The starting design is a 77-residue minibinder directed at a T9SS type A sorting domain-containing protein from a Chlorobiota bacterium.

Target sequence: MKQALRILMWLGATVALWASWSSPPQTGSSPPILQPSLQQSDRRTIADSLPRENRIHSIRESNGEYLLVIELATDQMRLDIGVYNLLGKRVATVYQGRAAAGVREYPIPTAGLPNGIYICVVQGNGFRLAQKFALSR

Starting design: SDEEEAEFDVDFFAEVSESMSEEDRKKIKEILEDVASSSDDPELGKIASRRAFKKLVNELGMSEKAAKRRIRGLKNL

This is the structural model for those sequences.
């Protein structure tokens, strides 16, 4: 069991995110497991084997609008997402506040920013992620 | 995309001082953009990094340590 979890972590972010692709697999309303223990919260790292890792999935561009897609491993009470120029100056705030675990999408405010390369920084409890993107209009 | 593996270098967040001339800040930005825009090609990335290092140190007087840390921070993105 422990070995498998370590291997999963080494495999990176994949897939195993969703341990059972049939999701509410426990079958909807009749998870007898609720009473036992292997329910979501108690299967040690089983529900935890969902790929709950903090990462930036992508920054997508469409018609001059930029959309940040991230994944949060846990609920965040103070998620802070900002845009910085290459001189290290914060030039926009994407989001500040609470965020639930899971995949989240945030529009990146780019109004008024000159074309160039910027860095989007996602900072939460115990992690800081960054990805550069080119603003071109 | 392995952004989560590249811990963002905190020295990058040290904003370039406003006491530097605007011309120098503009030059630094252009130099760093050269590095950041070449990350798609490893060979171009090496060339751009060497060129940027020389410019930051020799033309703008940045310490070798600071120049290397800023360039490394961009390459890890």
């Amino acid at each position: 069991m422990k070995q498998a979890l370590r291997i999963l972590m080494w495999l990176g972010a994949t897939v195993a995110l969703w341990a059972s692709w049939s999701s509410p697999p426990q079958t909807g309303s009749s998870p007898p497991i609720l009473q036992p223990s292997l329910q979501q919260s108690d299967r040690r790292t089983i529900a935890d084997s969902l790929p709950r890792e903090n990462r930036i999935h992508s920054i997508r561009e469409s018609n001059g609008e930029y959309l940040l897609v991230i994944e949060l491993a846990t609920d965040q009470m103070r998620l802070d997402i900002g845009v910085y120029n290459l001189l290290g100056k914060r030039v926009a705030t994407v989001y500040q506040g609470r965020a639930a675990a899971g995949v989240r999408e945030y529009p990146i405010p780019t109004a008024g920013l000159p074309n160039g390369i910027y860095i989007c920084v996602v900072q939460g409890n115990g992690f800081r992620l960054a990805q550069k993107f080119a603003l071109s209009r | 995309s392995d952004e989560e593996e590249a811990e963002f270098d905190v020295d990058f967040f040290a904003e370039v001082s406003e006491s530097m001339s605007e011309e120098d800040r503009k030059k630094i930005k252009e130099i760093l953009e050269d590095v950041a825009s070449s990350s798609d090609d490893p060979e171009l990335g090496k060339i751009a990094s060497r060129r940027a290092f020389k410019k930051l140190v020799n033309e703008l007087g940045m310490s070798e340590k600071a120049a290397k840390r800023r360039i490394r921070g961009l390459k890890n993105l």

The binder's second helix lies against a target loop and a neighbouring strand: Ile28 and Lys29 meet target Leu87, Leu32 and Glu33 meet target Leu86, and Ala36 meets target Ile117. From the binder's loops, Phe8 rests on target Ile119, Ser39 hydrogen-bonds to target Lys132, and the terminal Leu77 lies across target Ile119, Ala130 and Lys132.

All structures and effects described here are model predictions, untested by experiment. Each trial makes replacements in the parent, the best design up to that point, and is compared with it.

## Trial 1: positions 1 and 70

The variant p.Ser1Arg/p.Arg70Gln ranks lower than the starting design, which remains the parent. Neither Ser1, at the amino terminus, nor Arg70, in the fourth helix, has a steady target contact, so the contacts do not explain why the variant cannot be placed with confidence.

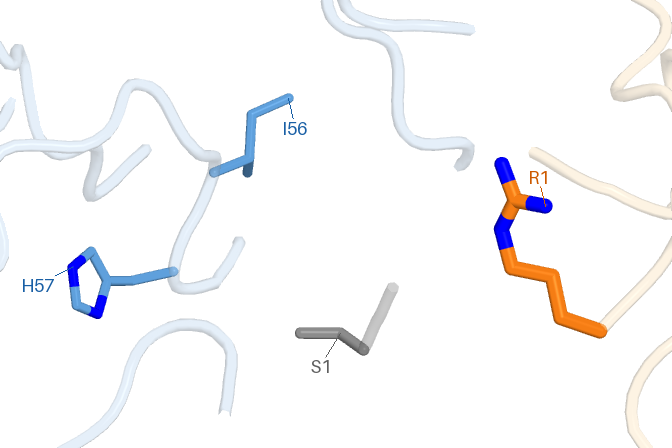
The p.Ser1Arg variant laid onto the earlier pose, with the old side chain in gray, the new one in orange and target Ile56 and His57 in blue. Throughout, dashed lines are the polar contacts of just the one model drawn; the text follows the consensus of the predictions, so the two can differ.

## Trial 2: position 29

For p.Lys29His the predicted effect is positive, and the variant becomes the parent. Histidine rests on target Leu87, as lysine did, while the binder's pose shifts. A compact, largely uncharged ring may suit this hydrophobic neighbour better than a flexible, charged chain.

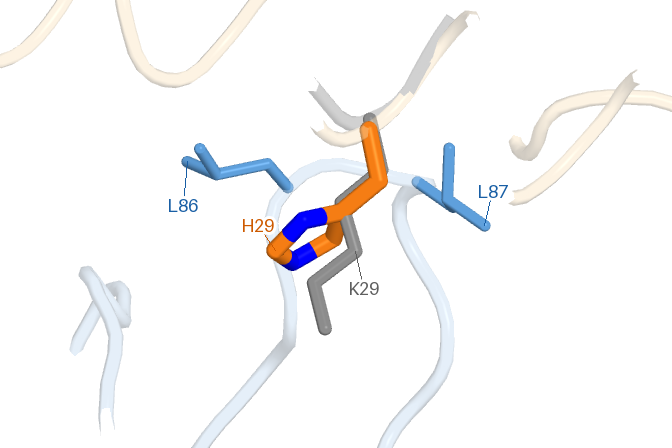
The p.Lys29His replacement beside target Leu86 and Leu87.

## Trial 3: positions 11 and 36

With p.Asp11Glu/p.Ala36Met the design ranks far lower, and no reliable pose emerges. In the parent, Asp11 of the first helix only grazes target Arg128, whereas Ala36 sits against target Leu86 and Ile117 and hydrogen-bonds through its backbone to target Lys132. Methionine may be too long for that space, although the two replacements cannot be separated.

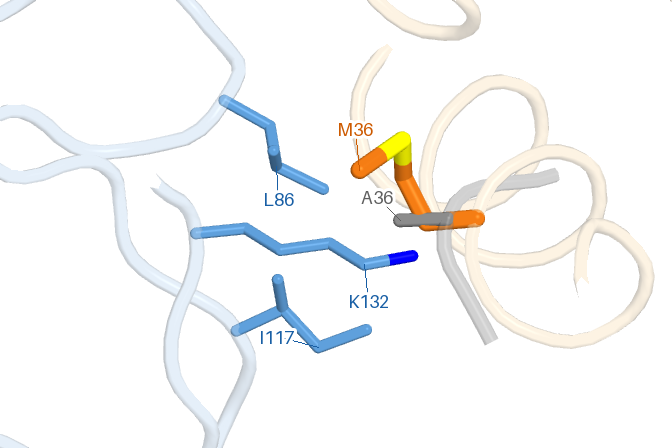
The p.Ala36Met replacement with target Leu86, Ile117 and Lys132.

## Trial 4: positions 8 and 14

The predicted effect of p.Phe8Leu/p.Ala14Leu is strongly negative. The parent's Phe8 makes a backbone hydrogen bond to target Arg128, and Ala14, in the first helix, brushes target Leu87. The variant's placement is uncertain; losing the aromatic ring or crowding the target loop could each be responsible.

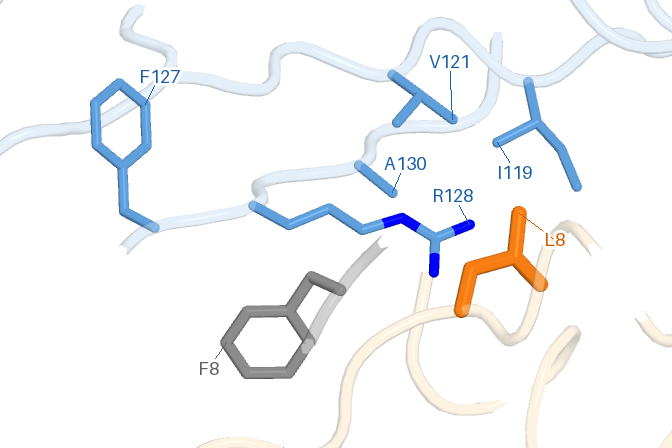
The p.Phe8Leu variant laid onto the earlier pose, near target Ile119, Val121 and Arg128.

## Trial 5: position 10

The p.Val10Pro variant ranks higher and is carried forward. Valine contacts target Tyr84; proline keeps that contact and adds target Gly88, and in the shifted pose binder Phe8 also reaches the tyrosine. Proline stacks well on aromatic rings and is often favourable at the beginning of a helix, either of which might help here.

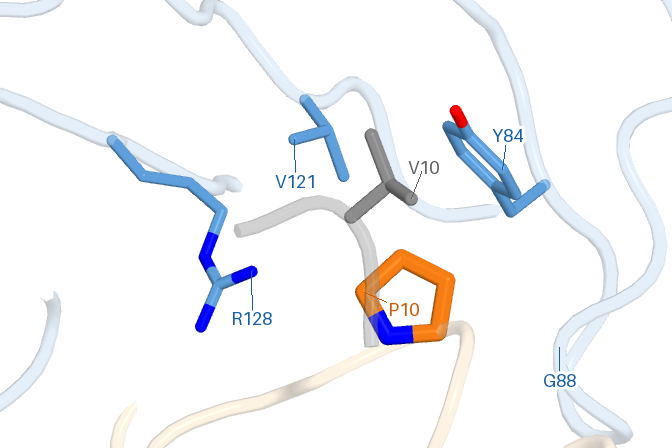
The p.Val10Pro replacement near target Tyr84 and Gly88, with the old binder laid onto the new pose.

## Trial 6: positions 7 and 36

Combining p.Glu7Arg/p.Ala36Glu has a large negative predicted effect and leaves the pose unresolved. Glu7, in the amino-terminal loop, forms a salt bridge with target Arg128 in the parent, and arginine would bring like charges together. Glutamate at position 36 would put a charge against target Leu86 and Ile117. Both are plausible causes.

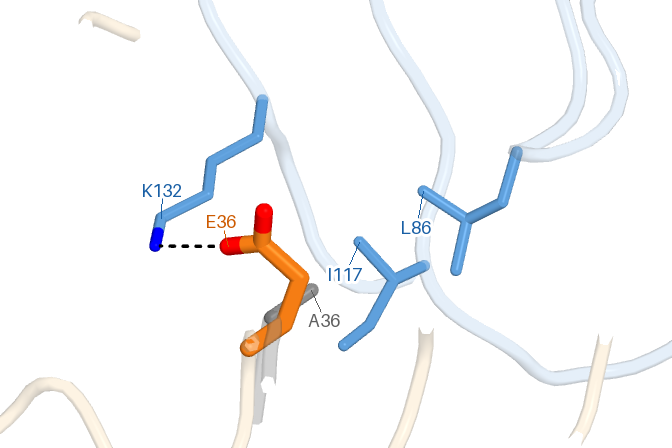
The p.Ala36Glu replacement with target Leu86, Ile117 and Lys132.

## Trial 7: positions 29 and 69

The pair p.His29Arg/p.Arg69Glu ranks far below the parent, with no dependable pose. Arginine returns a long, charged chain to the position where histidine meets target Leu87, which would fit the earlier preference for histidine over lysine. Arg69 has no steady target contact, but reversing its charge could disturb the fourth helix.

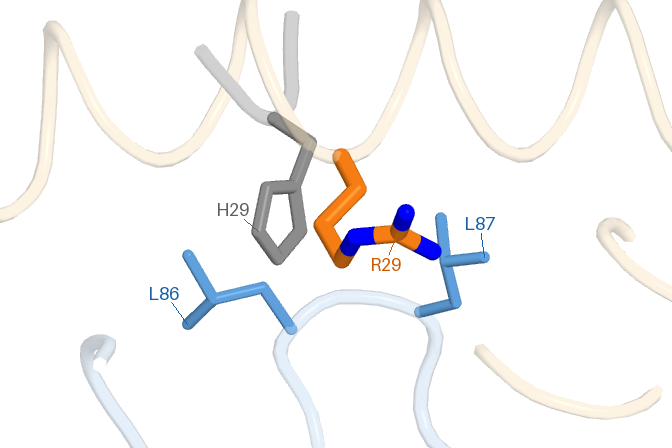
The p.His29Arg replacement beside target Leu86 and Leu87.

## Trial 8: position 9

On its own, p.Asp9Asn has a negative predicted effect. The loop residue Asp9 forms a salt bridge with target Arg128, whereas asparagine makes only glancing contact. Because the two side chains are similar in size and shape, the lost charge is the likely cause.

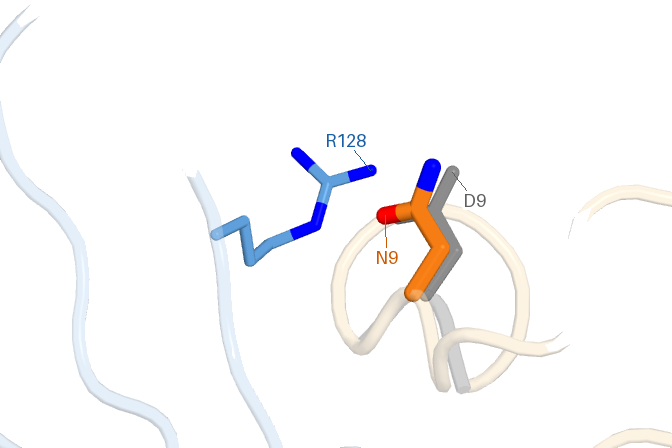
The p.Asp9Asn replacement next to target Arg128.

## Trial 9: positions 28 and 36

The design carrying p.Ile28Val/p.Ala36Asn ranks much lower and cannot be positioned reliably. Valine shortens the side chain that meets target Leu87, and asparagine brings a polar amide to target Leu86 and Ile117. Position 36 again features in a large loss, though again alongside another replacement.

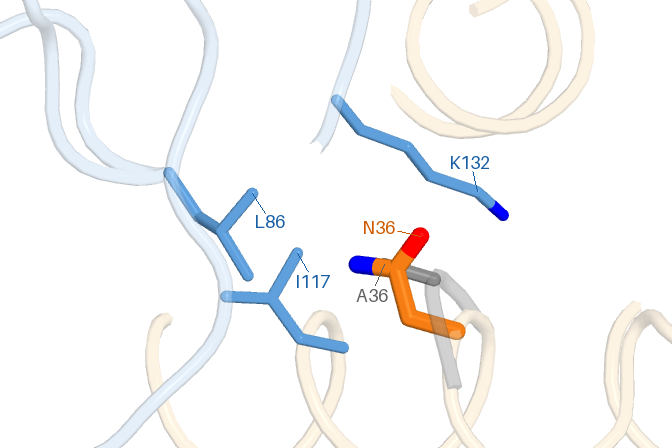
The p.Ala36Asn variant laid onto the earlier pose, with target Leu86, Ile117 and Lys132.

## Trial 10: position 39

The predicted effect of p.Ser39Ala is neutral, and the parent is retained. Alanine cannot make serine's hydrogen bond to target Lys132 and scarcely reaches it. However, binder Asp40 gains a salt bridge with that lysine and binder Glu33 settles on target Ile117, perhaps offsetting the loss.

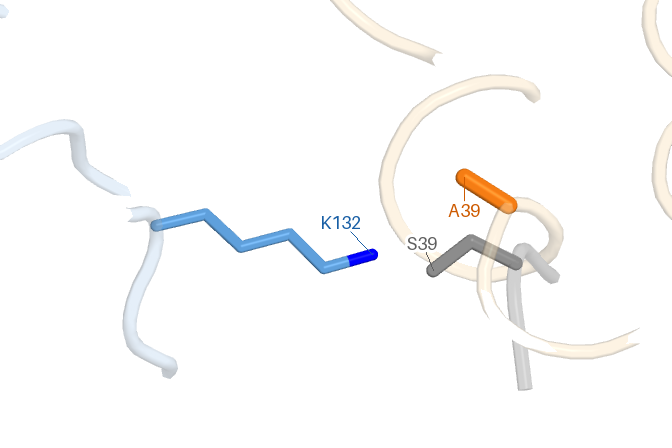
The p.Ser39Ala replacement next to target Lys132.

## Trial 11: positions 5 and 39

With p.Glu5Ile/p.Ser39Asp the design ranks higher, giving a new parent. Glu5 has no steady contact, but isoleucine lies on target Phe127 and Arg128, while aspartate turns the hydrogen bond with target Lys132 into a salt bridge.

The pose shifts, and binder Glu4 and Ala6 pair backbone to backbone with target Arg128, much as an added strand would. Binder Asp9 loses its salt bridge and Pro10 leaves target Gly88. Isoleucine favours extended backbones and may encourage this pairing, but neither replacement can be credited alone.

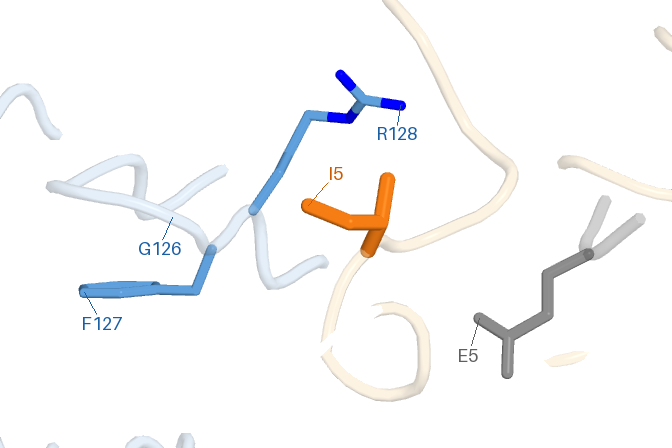
The p.Glu5Ile replacement near target Phe127 and Arg128, with the old binder laid onto the new pose.

## Trial 12: positions 28 and 73

The predicted effect of p.Ile28Leu/p.Gly73Ala is positive, and both replacements are kept. Leucine contacts target Leu87 just as isoleucine did, and position 73, in the fourth helix, has no steady contact before or after. The contacts therefore offer no explanation; both new residues favour helices more than the old ones and may steady the fold.

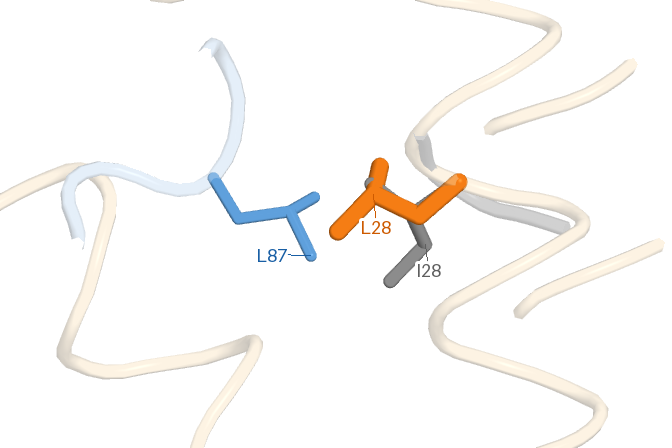
The p.Ile28Leu replacement against target Leu87.

## Trial 13: positions 36 and 37

The p.Ala36Val/p.Ser37Leu variant ranks about level with the parent and is not adopted. Valine keeps alanine's contacts with target Leu86 and Ile117 but rests against target Lys132 in place of the backbone hydrogen bond. Leucine makes fuller contact with target Ile117 than serine did, and binder Asp39 regains a salt bridge to Lys132 that the parent lacks. Set against methionine, glutamate and asparagine, this suggests that position 36 accepts small, nonpolar side chains.

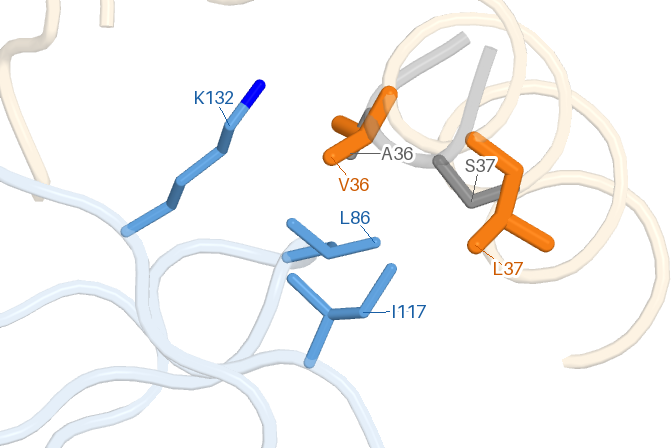
The p.Ala36Val/p.Ser37Leu replacements with target Leu86, Ile117 and Lys132.

## Trial 14: position 9

Applied to the present parent, p.Asp9Asn again ranks lower. Aspartate now lies against target Arg128 without a salt bridge, and asparagine hardly meets it. Binder Glu4 and Ala6 lose their backbone pairing, and Ile5 leaves target Phe127. New contacts from binder Glu33 to target Ile117 and from binder Asp39 to target Lys132 apparently do not compensate, so the charge may help hold the amino-terminal segment in place.

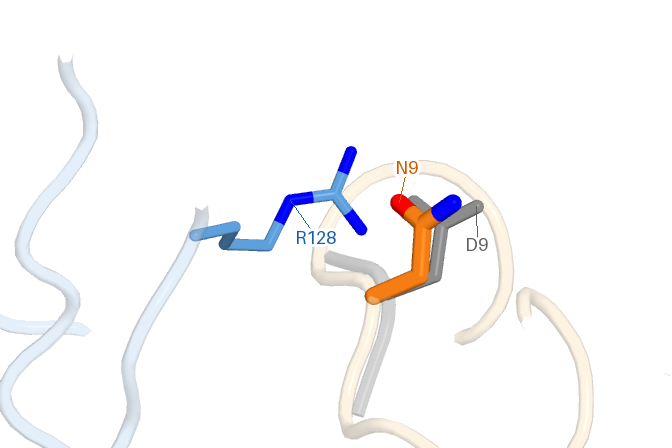
The p.Asp9Asn replacement next to target Arg128, with the old binder laid onto the new pose.

## Trial 15: position 17

For p.Ser17Met the ranking is essentially unchanged, and the parent stays. Ser17, in the first helix, touches target Leu87 and hydrogen-bonds to its backbone. Methionine keeps only the packing, and binder Arg25 loses contact with the same leucine. The larger nonpolar surface may roughly balance these losses.

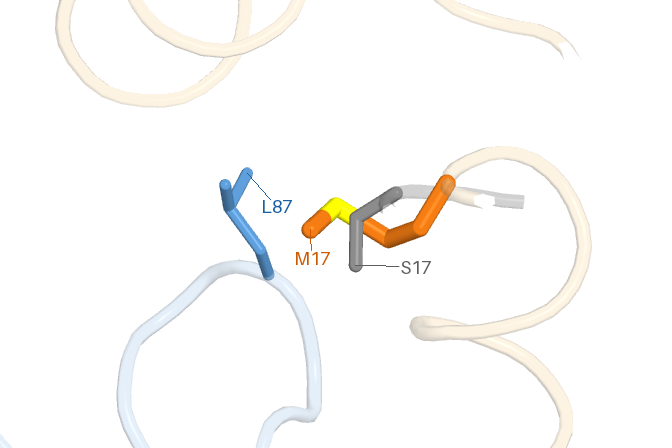
The p.Ser17Met replacement against target Leu87.

## Trial 16: positions 8 and 13

A negative predicted effect follows from p.Phe8Thr/p.Phe13Trp. Phe8 covers target Tyr84, Ile119 and Val121; threonine instead lies along target Arg128, Leu129 and Ala130, keeping the backbone hydrogen bond to the arginine and adding one from its side chain. Tryptophan reaches target Ile119, whereas Phe13 only skims target Leu86, Leu87 and Gly88.

In the shifted pose binder Glu33 gains target Gly116 and Ile117, but the Glu4 and Ala6 pairing and the Ile5 contact with target Phe127 disappear. The new contacts seem a poor exchange for these and the Phe8 ring.

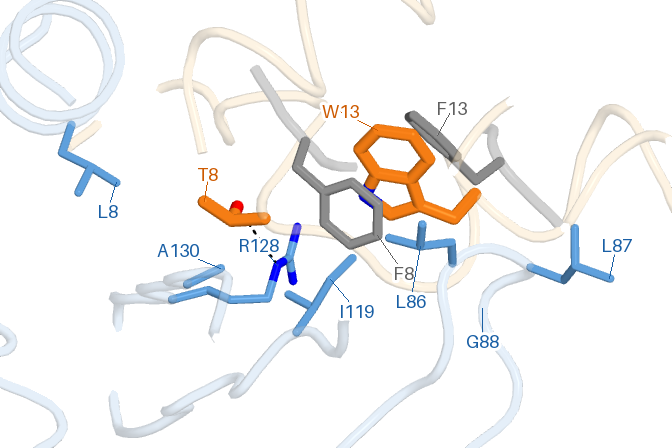
The p.Phe8Thr/p.Phe13Trp replacements near target Leu86, Ile119, Arg128 and Ala130, with the old binder laid onto the new pose.

## Trial 17: positions 10 and 13

The p.Pro10Tyr/p.Phe13Ser variant ranks far lower than the parent. Neither new residue has a steady target contact, so proline's packing on target Tyr84 is gone. The pose shifts, binder Glu4 and Ala6 unpair from target Arg128, and Ala6 leaves target Leu129. Tyrosine may be too bulky here, or removing Phe13 may weaken the binder's own core.

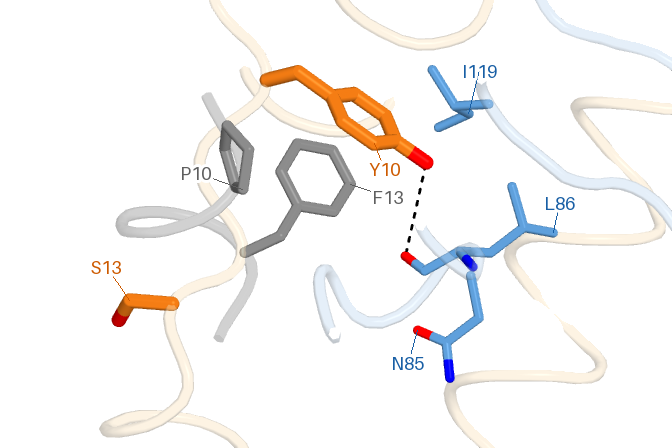
The p.Pro10Tyr/p.Phe13Ser replacements with target Asn85, Leu86 and Ile119, the old binder laid onto the new pose.

## The final design and the target's preferences

The best design is that of trial 12, carrying p.Glu5Ile/p.Val10Pro/p.Ile28Leu/p.Lys29His/p.Ser39Asp/p.Gly73Ala. It ranks far higher than the start, and its interface is predicted with confidence.

Final design: SDEEIAEFDPDFFAEVSESMSEEDRKKLHEILEDVASSDDDPELGKIASRRAFKKLVNELGMSEKAAKRRIRALKNL

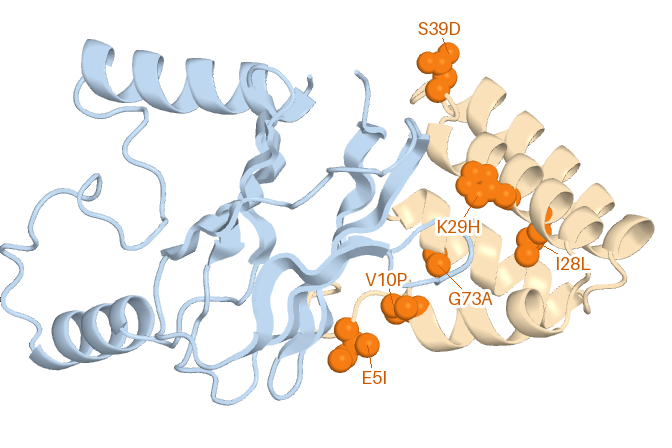
The final complex, with the target in pale blue, the binder in pale orange and side chains differing from the start as orange spheres.

Along the target strand around Arg128, the predictions favour backbone pairing from binder positions 4 and 6, a hydrophobic residue at 5 for target Phe127, and an acidic residue at 9. Beside this, they favour phenylalanine at 8 over target Tyr84, Ile119 and Val121, and proline at 10 against the tyrosine.

The target's Leu86 and Leu87 form the other anchor, enclosed by binder Ala14, Ser17, Arg25, Leu28, His29, Leu32, Glu33 and Ala36. Here the predictions favour mainly nonpolar contact, with histidine at 29 and a small, nonpolar residue at 36, while 17 accepts serine or methionine. Binder Leu77 covers target Ile119 and Ala130. Aspartate at 39 suits target Lys132, although its salt bridge comes and goes and is not a steady feature of the final design.

The clearest thing to avoid is neutralising Asp9. On the weaker evidence of paired replacements, the predictions also disfavour long or polar side chains at 36, arginine at 7 or 29, and the loss of Phe8 or Pro10.